A tryptophan lies toward one end of a long, mostly helical site on this protein, a WXG100 family type VII secretion target from Streptomycetaceae. We start with a 92-residue minibinder that meets the site with its second and fourth helices. All structures and binding effects here are computed, and none has been tested experimentally.

The target: MGDQSSQQKVPNPAVTDLKNLRKDLATDVETYRDALESTASDMGGKKVWTGKAASDWEKQVTHQRSQVKTQVDKLLPIIDAEIAKLPAEVSPAEAKQYYMDQRMYT

The starting binder: SLDRSLEELRRAIREKKSPARITFLFYSVMASALSIVLDSPEKAIRGLDEGERLADEFEENYPEQADLARELRERIREMKKKFRMVKEILSR

In silico complex, binder last:
Amino acid sequence: MGDQSSQQKVPNPAVTDLKNLRKDLATDVETYRDALESTASDMGGKKVWTGKAASDWEKQVTHQRSQVKTQVDKLLPIIDAEIAKLPAEVSPAEAKQYYMDQRMYT
Amino acid sequence: SLDRSLEELRRAIREKKSPARITFLFYSVMASALSIVLDSPEKAIRGLDEGERLADEFEENYPEQADLARELRERIREMKKKFRMVKEILSR
């Protein structure tokens, strides 16, 4: 009955997607600051920032980055628990079903 | 809060505040949405939908900043994608 299916297993795409989510969230803390600094530099007005204005800006960025870090630290164990529920490898047929389900529910 | 961050961003665009201030407020909205995604993923996603609309408004009011507005819109779309995955995890 199952003789037509591939006997090879492939990495579970649900695990791959969750690991990518985990990685992206873990880096968002630094990405937030880097993007903001790049945007500010591109505006060309930074030469005129006073010491107080520059310091207030940096404090606000640092505070918000800290808030993001706090939430990411809570999210990572939740994602890890979900990954632990899933097989590391699946059949190609199971992987195909996952991709079809994702398109249906996006 | 996310609602307050959205209102501050909306006001800053309408009042023609500097692009640096508006960029900061867009990231403040994204940080605020992330801070509630565990408790209210639907509310976080709806807040980012409004953030995306505000990026359109920013582009309209600041045509010289169109590249920046498009970049901020794309970052919001990327974050919404992540939040949809978080919502899926939490809804089981």
């Amino acid at each position: 009955m199952g003789d037509q299916s591939s006997q090879q297993k492939v990495p579970n795409p649900a695990v791959t997607d969750l690991k990518n989510l985990r990685k992206d969230l873990a880096t968002d803390v630094e990405t937030y600051r880097d993007a903001l600094e790049s945007t500010a530099s591109d505006m060309g007005g930074k030469k005129v920032w006073t010491g107080k204005a520059a310091s207030d800006w940096e404090k606000q960025v640092t505070h918000q980055r800290s808030q993001v870090k706090t939430q990411v630290d809570k999210l990572l164990p939740i994602i890890d628990a979900e990954i632990a529920k899933l097989p590391a490898e699946v059949s190609p047929a199971e992987a195909k079903q996952y991709y079809m389900d994702q398109r249906m529910y996006t | 809060s996310l609602d307050r961050s959205l209102e501050e961003l909306r006001r800053a665009i309408r009042e023609k505040k500097s692009p640096a201030r508006i960029t900061f407020l867009f990231y403040s909205v994204m940080a605020s949405a992330l801070s509630i995604v565990l408790d209210s993923p639907e509310k976080a996603i709806r807040g980012l939908d409004e953030g995306e609309r505000l990026a359109d408004e920013f582009e309209e009011n600041y045509p010289e900043q169109a590249d920046l507005a498009r970049e901020l819109r794309e970052r919001i779309r990327e974050m919404k994608k992540k939040f949809r995955m978080v919502k899926e995890i939490l809804s089981r």

Each round mutates the parent, meaning the best design so far. Mutated residues belong to the binder, and the partners they touch belong to the target.

The first round pairs L38W with I89F. Leu38, on helix 2, rests against Lys74, Leu75 and Ile78, while Ile89, on helix 4, meets Leu18 and Glu82. With both mutations, the binder likely ranks far below the parent. The model cannot place the variant reliably. The rings may be too bulky, but either could be responsible.

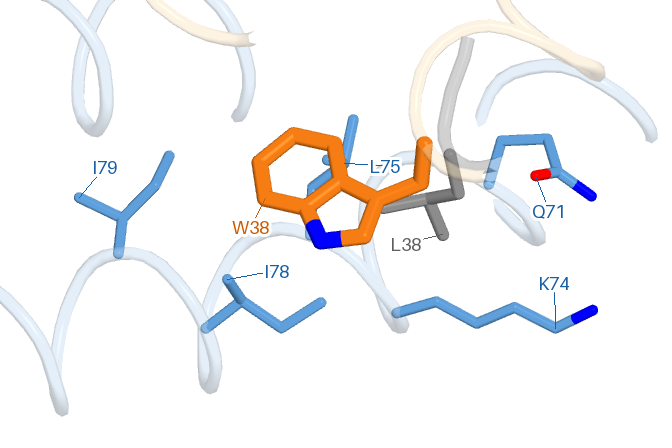
L38W overlaid on the parent's pose near target Lys74, Leu75 and Ile78, with the old side chain gray, the new one orange and target residues blue. Here and below, any dashes link polar atoms that lie close in one sampled model; the text follows the consensus of the predictions, so the two can differ.

Next, T23Y replaces a helix 2 threonine that touches Thr39. By the model's reckoning, the variant binds about as well as the parent. The tyrosine reaches Leu36 and Met43 and hydrogen-bonds to Thr39 and the Ala35 backbone. The binder's Phe24 and Tyr27 each give up a contact, which may cancel the benefit.

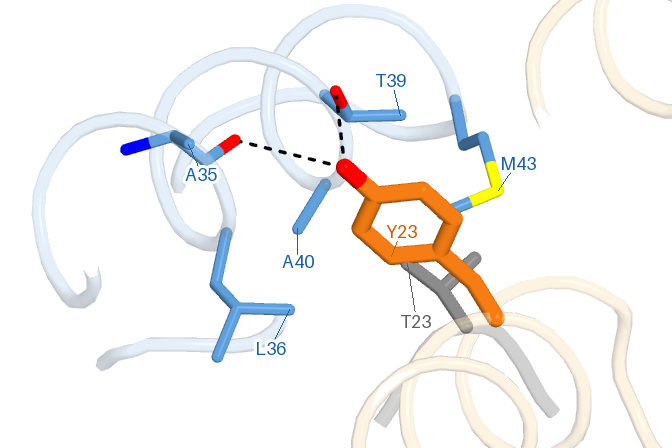
T23Y beside target Ala35, Leu36, Thr39 and Met43.

A31L enlarges a helix 2 alanine that only grazes Gln64 and Val68. The predicted grip stays about the same. Leucine settles against Tyr32, Leu36 and Val68, so there seems to be room for it but little reward.

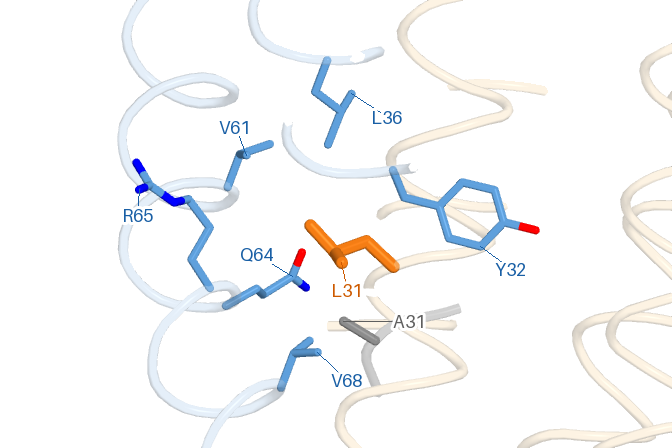
A31L among target Tyr32, Leu36, Gln64 and Val68.

L34R and V37N make helix 2 more polar where Leu34 lies against Val68 and Val72 and Val37 brushes Leu75. If they go ahead, the parent is expected to be much the better binder. Arg34 forms a salt bridge with Asp28, but the binder's Lys82 loses its own, and Asn37 finds no lasting partner. Giving up hydrophobic packing merely to swap salt bridges is a plausible cost.

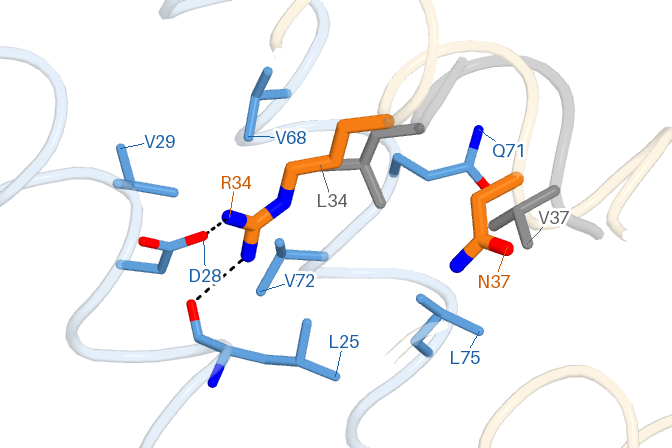
L34R and V37N near target Asp28, Val68, Val72 and Leu75.

E8Q removes a negative charge from helix 1, at a position with no stable target contact. This variant is predicted to be a stronger binder and becomes the parent. Gln8 has no stable contact either, though the binder's Ser28 and Ser32 gain hydrogen bonds to Gln64. The effect is presumably indirect.

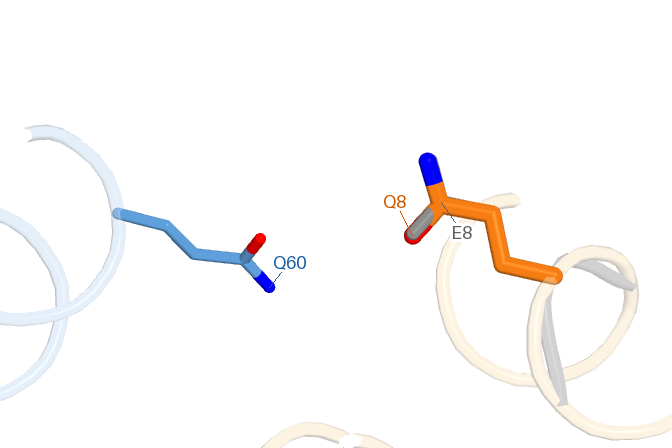
E8Q near target Gln60, with the old binder overlaid on the new pose.

L38F and L90F introduce two rings. Leu38 now touches Gln71, Lys74, Leu75 and Ile78, while Leu90, on helix 4, skims Ile78. As a result of the pair, much predicted affinity is lost. Phe90 gains Ile79 and Glu82, but Phe38 keeps only Leu75 and Ile78. Two rings around Ile78 may crowd the interface.

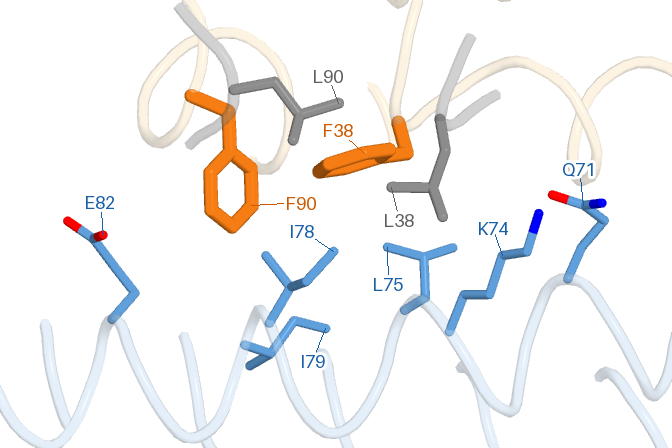
L38F and L90F around target Leu75, Ile78, Ile79 and Glu82.

F24L and L38K change widely separated parts of helix 2. Phe24 spreads across a patch including Leu36, Thr39, Met43 and Trp57, and Leu38 sits as before. With these mutations, the binder likely ranks above the parent, and both carry forward. Leu24 keeps just Thr39 and Trp57. Lys38 lies along Gln71, Lys74 and Leu75, with a backbone hydrogen bond to Gln71. The smaller leucine may let the helix seat better, and lysine can pack with its stem while keeping its charge in water, but their contributions cannot be separated.

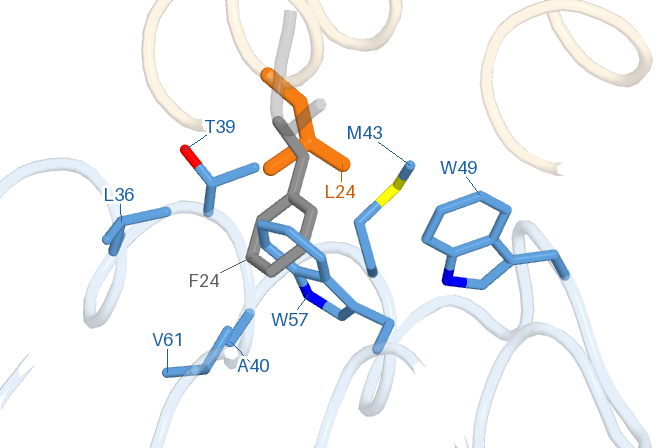
F24L facing target Leu36, Thr39, Met43 and Trp57.

In Q8A and R84L, the old glutamine faintly touches Ala53, and the helix 4 arginine has no regular partner. The model rates this variant level with the parent. Neither replacement engages the target, suggesting that glutamine itself is not essential at position 8.

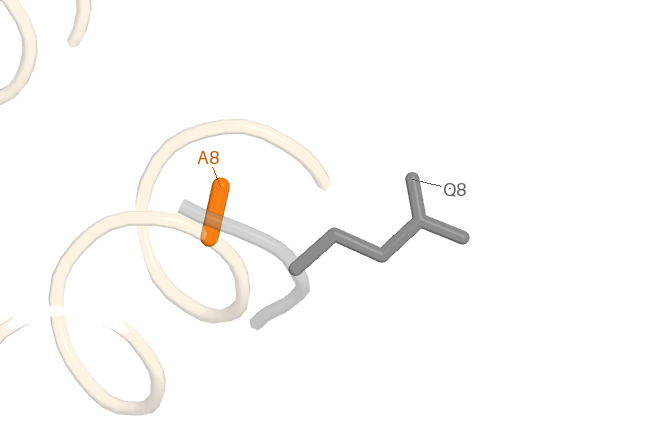
Q8A with the old binder overlaid on the new pose and no target residue close enough to draw.

L90Q puts an amide in place of a leucine now resting on Leu75 and Ile78. The modeled grip is essentially unchanged. Glutamine only brushes those residues, so this packing appears dispensable.

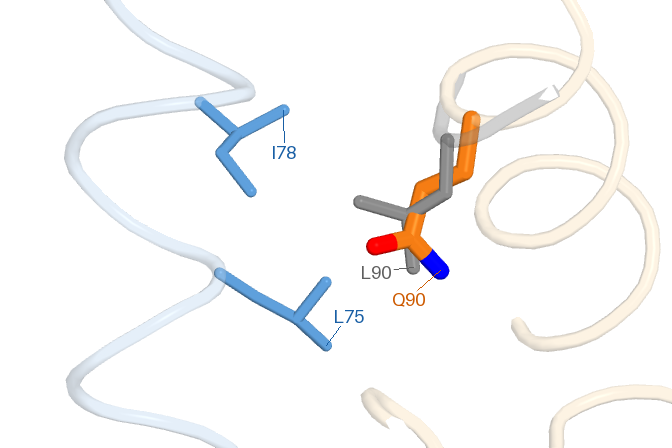
L90Q next to target Leu75 and Ile78.

L2Y and S5L alter helix 1, where Leu2 grazes Gln60 and Gln64, and Ser5 grazes Gln60. If they go in, the variant should roughly match the parent. Leu5 reaches Trp57 while Tyr2 stays marginal. Extra hydrophobic contact here apparently adds little.

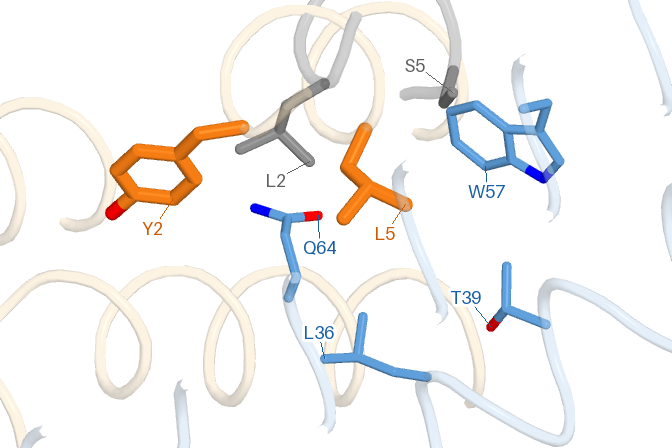
S5L and L2Y near target Trp57 and Gln64, with the old binder overlaid on the new pose.

A12Q and R75Y replace a helix 1 alanine with no settled contact and a helix 4 arginine that lightly touches Tyr32. As a variant of the parent, this is predicted to be a weaker binder. Neither new side chain holds on to the target, and the contacts offer little explanation.

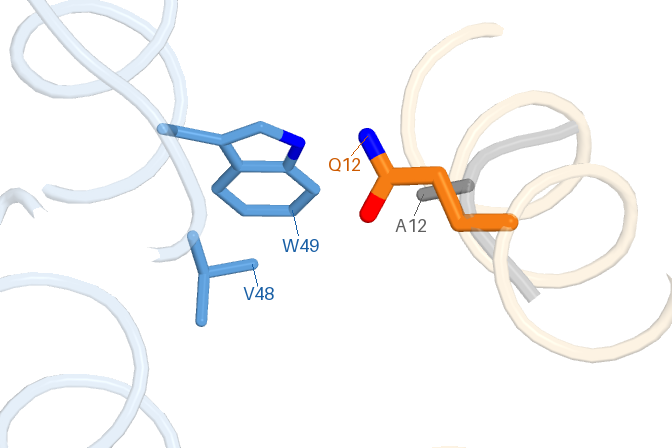
A12Q near target Val48 and Trp49.

Next come S35R and F83L. Ser35, on helix 2, sits against Gln67 and Val68, and Phe83, on helix 4, just reaches Leu25. Predicted affinity falls sharply as a result. The pose shifts, Arg35 hydrogen-bonds to Gln67 but leaves Val68, and Leu83 makes no lasting contact. Arginine may suit the spot poorly, or Phe83 may support the binder's own fold.

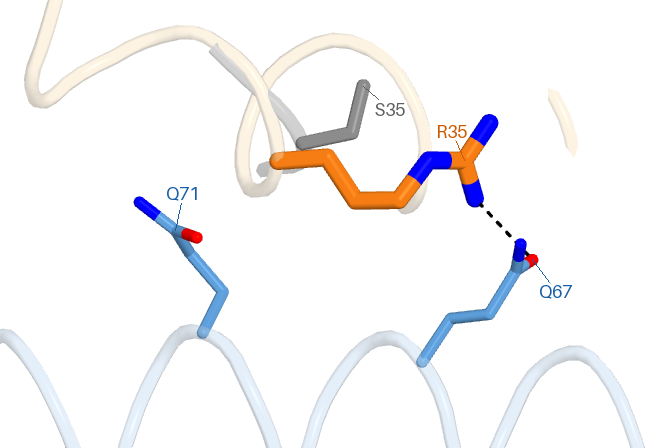
S35R near target Gln67 and Gln71, with the old binder overlaid on the new pose.

F83I changes that same phenylalanine, alongside E88F at a helix 4 glutamate with no stable partner. With this pair, the binder likely ranks far below the parent. The pose moves again, with Ile83 off the target and Phe88 against Tyr98, Asp101, Gln102 and Tyr105, outside the main site. Both shifted variants lack Phe83, which hints at a structural role without isolating it.

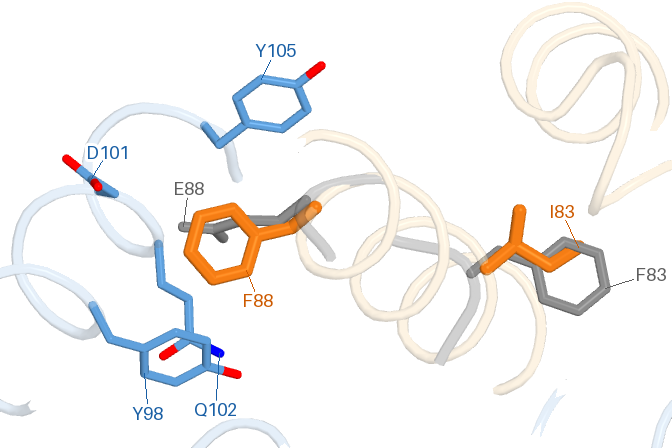
E88F and F83I with target Tyr98, Asp101, Gln102 and Tyr105, the old binder overlaid on the new pose.

Q8F and M85L replace the glutamine near Ala53 and a helix 4 methionine lying on Asp17 and Leu21. By the model's reckoning, the variant is as good as the parent. Phe8 contacts both Trp49 and Trp57, while Leu85 keeps only Leu21. A gain and a loss may offset each other, or both may be minor.

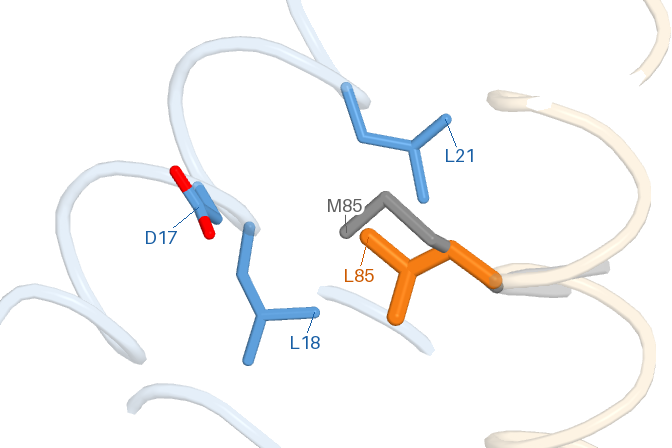
M85L beside target Asp17, Leu18 and Leu21.

S35I revisits the serine against Gln67 and Val68, while R92S shortens the terminal arginine, now only grazing Glu82. The predicted grip tightens, and this variant becomes the parent. Ile35 covers Gln64, Gln67 and Val68, while Ser92 remains marginal. Isoleucine plausibly suits the valine and the glutamines' carbon stems, though R92S may contribute too.

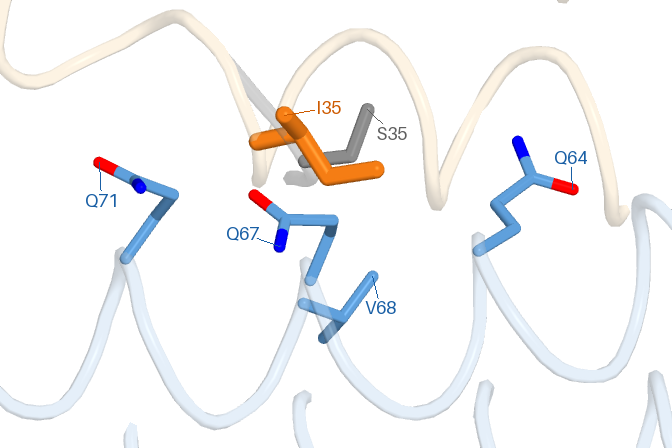
S35I against target Gln64, Gln67 and Val68.

I89S shrinks the isoleucine that meets Leu18 and Glu82. If it goes ahead, the parent is expected to bind far better. Serine hardly reaches either residue, and the binder's distant Ser5 and Leu9 lose contact with Trp57. This single mutation suggests that Ile89 is a hydrophobic anchor.

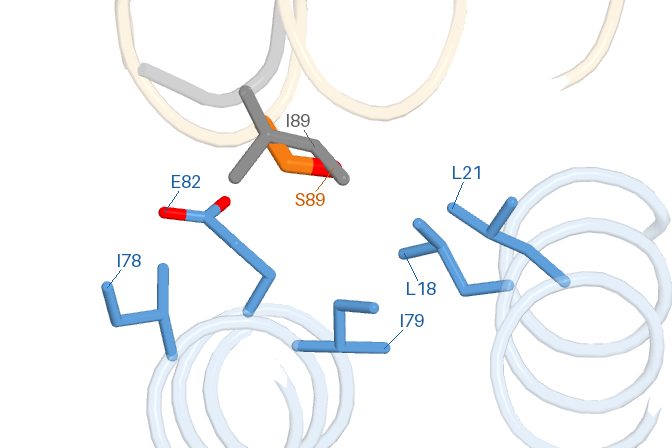
I89S near target Leu18, Ile78 and Glu82.

Y27G removes a helix 2 ring lying across Tyr32, Ala35 and Leu36. The variant is predicted to bind about as well as the parent. Glycine only skims Arg33 and Leu36, but the pose shifts, bringing the binder's Ala20 against Ala40 and Met43, and its Thr23 against Leu36. That repacking may compensate.

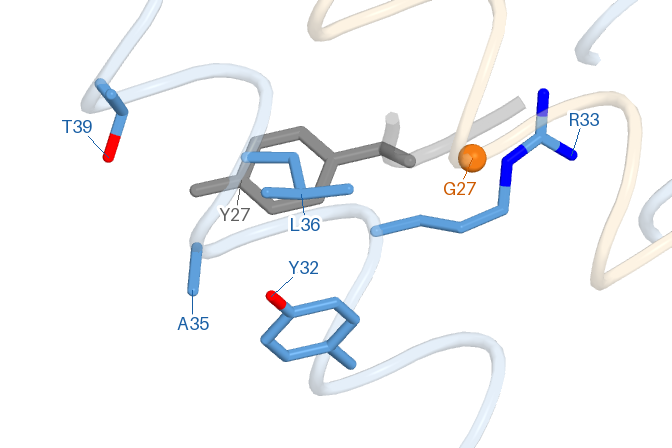
Y27G beside target Tyr32, Arg33, Ala35 and Leu36.

The best design carries E8Q, F24L, S35I, L38K and R92S. It is predicted to bind far better than the starting design, with a confidently modeled interface.

Its sequence: SLDRSLEQLRRAIREKKSPARITLLFYSVMASALIIVKDSPEKAIRGLDEGERLADEFEENYPEQADLARELRERIREMKKKFRMVKEILSS

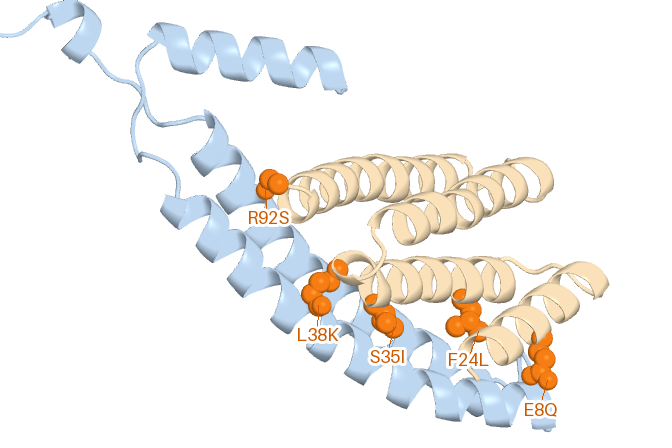
The final complex, with the target pale blue, the binder pale orange and side chains that differ from the start as orange spheres.

For this target, the predictions favor moderately sized hydrophobic side chains along the site. On binder helix 2, that means Leu24 against target Thr39, Met43 and Trp57, Leu34 against Val68 and Val72, and Ile35 against Gln64, Gln67 and Val68, with flexible Lys38 beside Leu75. On helix 4, Ile89 against target Leu18 has the clearest individual support. Binder helix 1 covers the target's Trp49 and Trp57, and a neutral residue is favored over glutamate at position 8.

The modeled polar contacts run from binder Ser28 and Ser32 to target Gln64, from Arg75 to Tyr32, and from Lys82 to Asp28. Binder positions 23, 27, 31 and 90 tolerate the single changes tried.

The predictions argue against a small polar residue at binder position 89. With less certainty, since these came in pairs, they also disfavor rings at 38 or 89, arginine at 34 or 35, and replacing Phe83.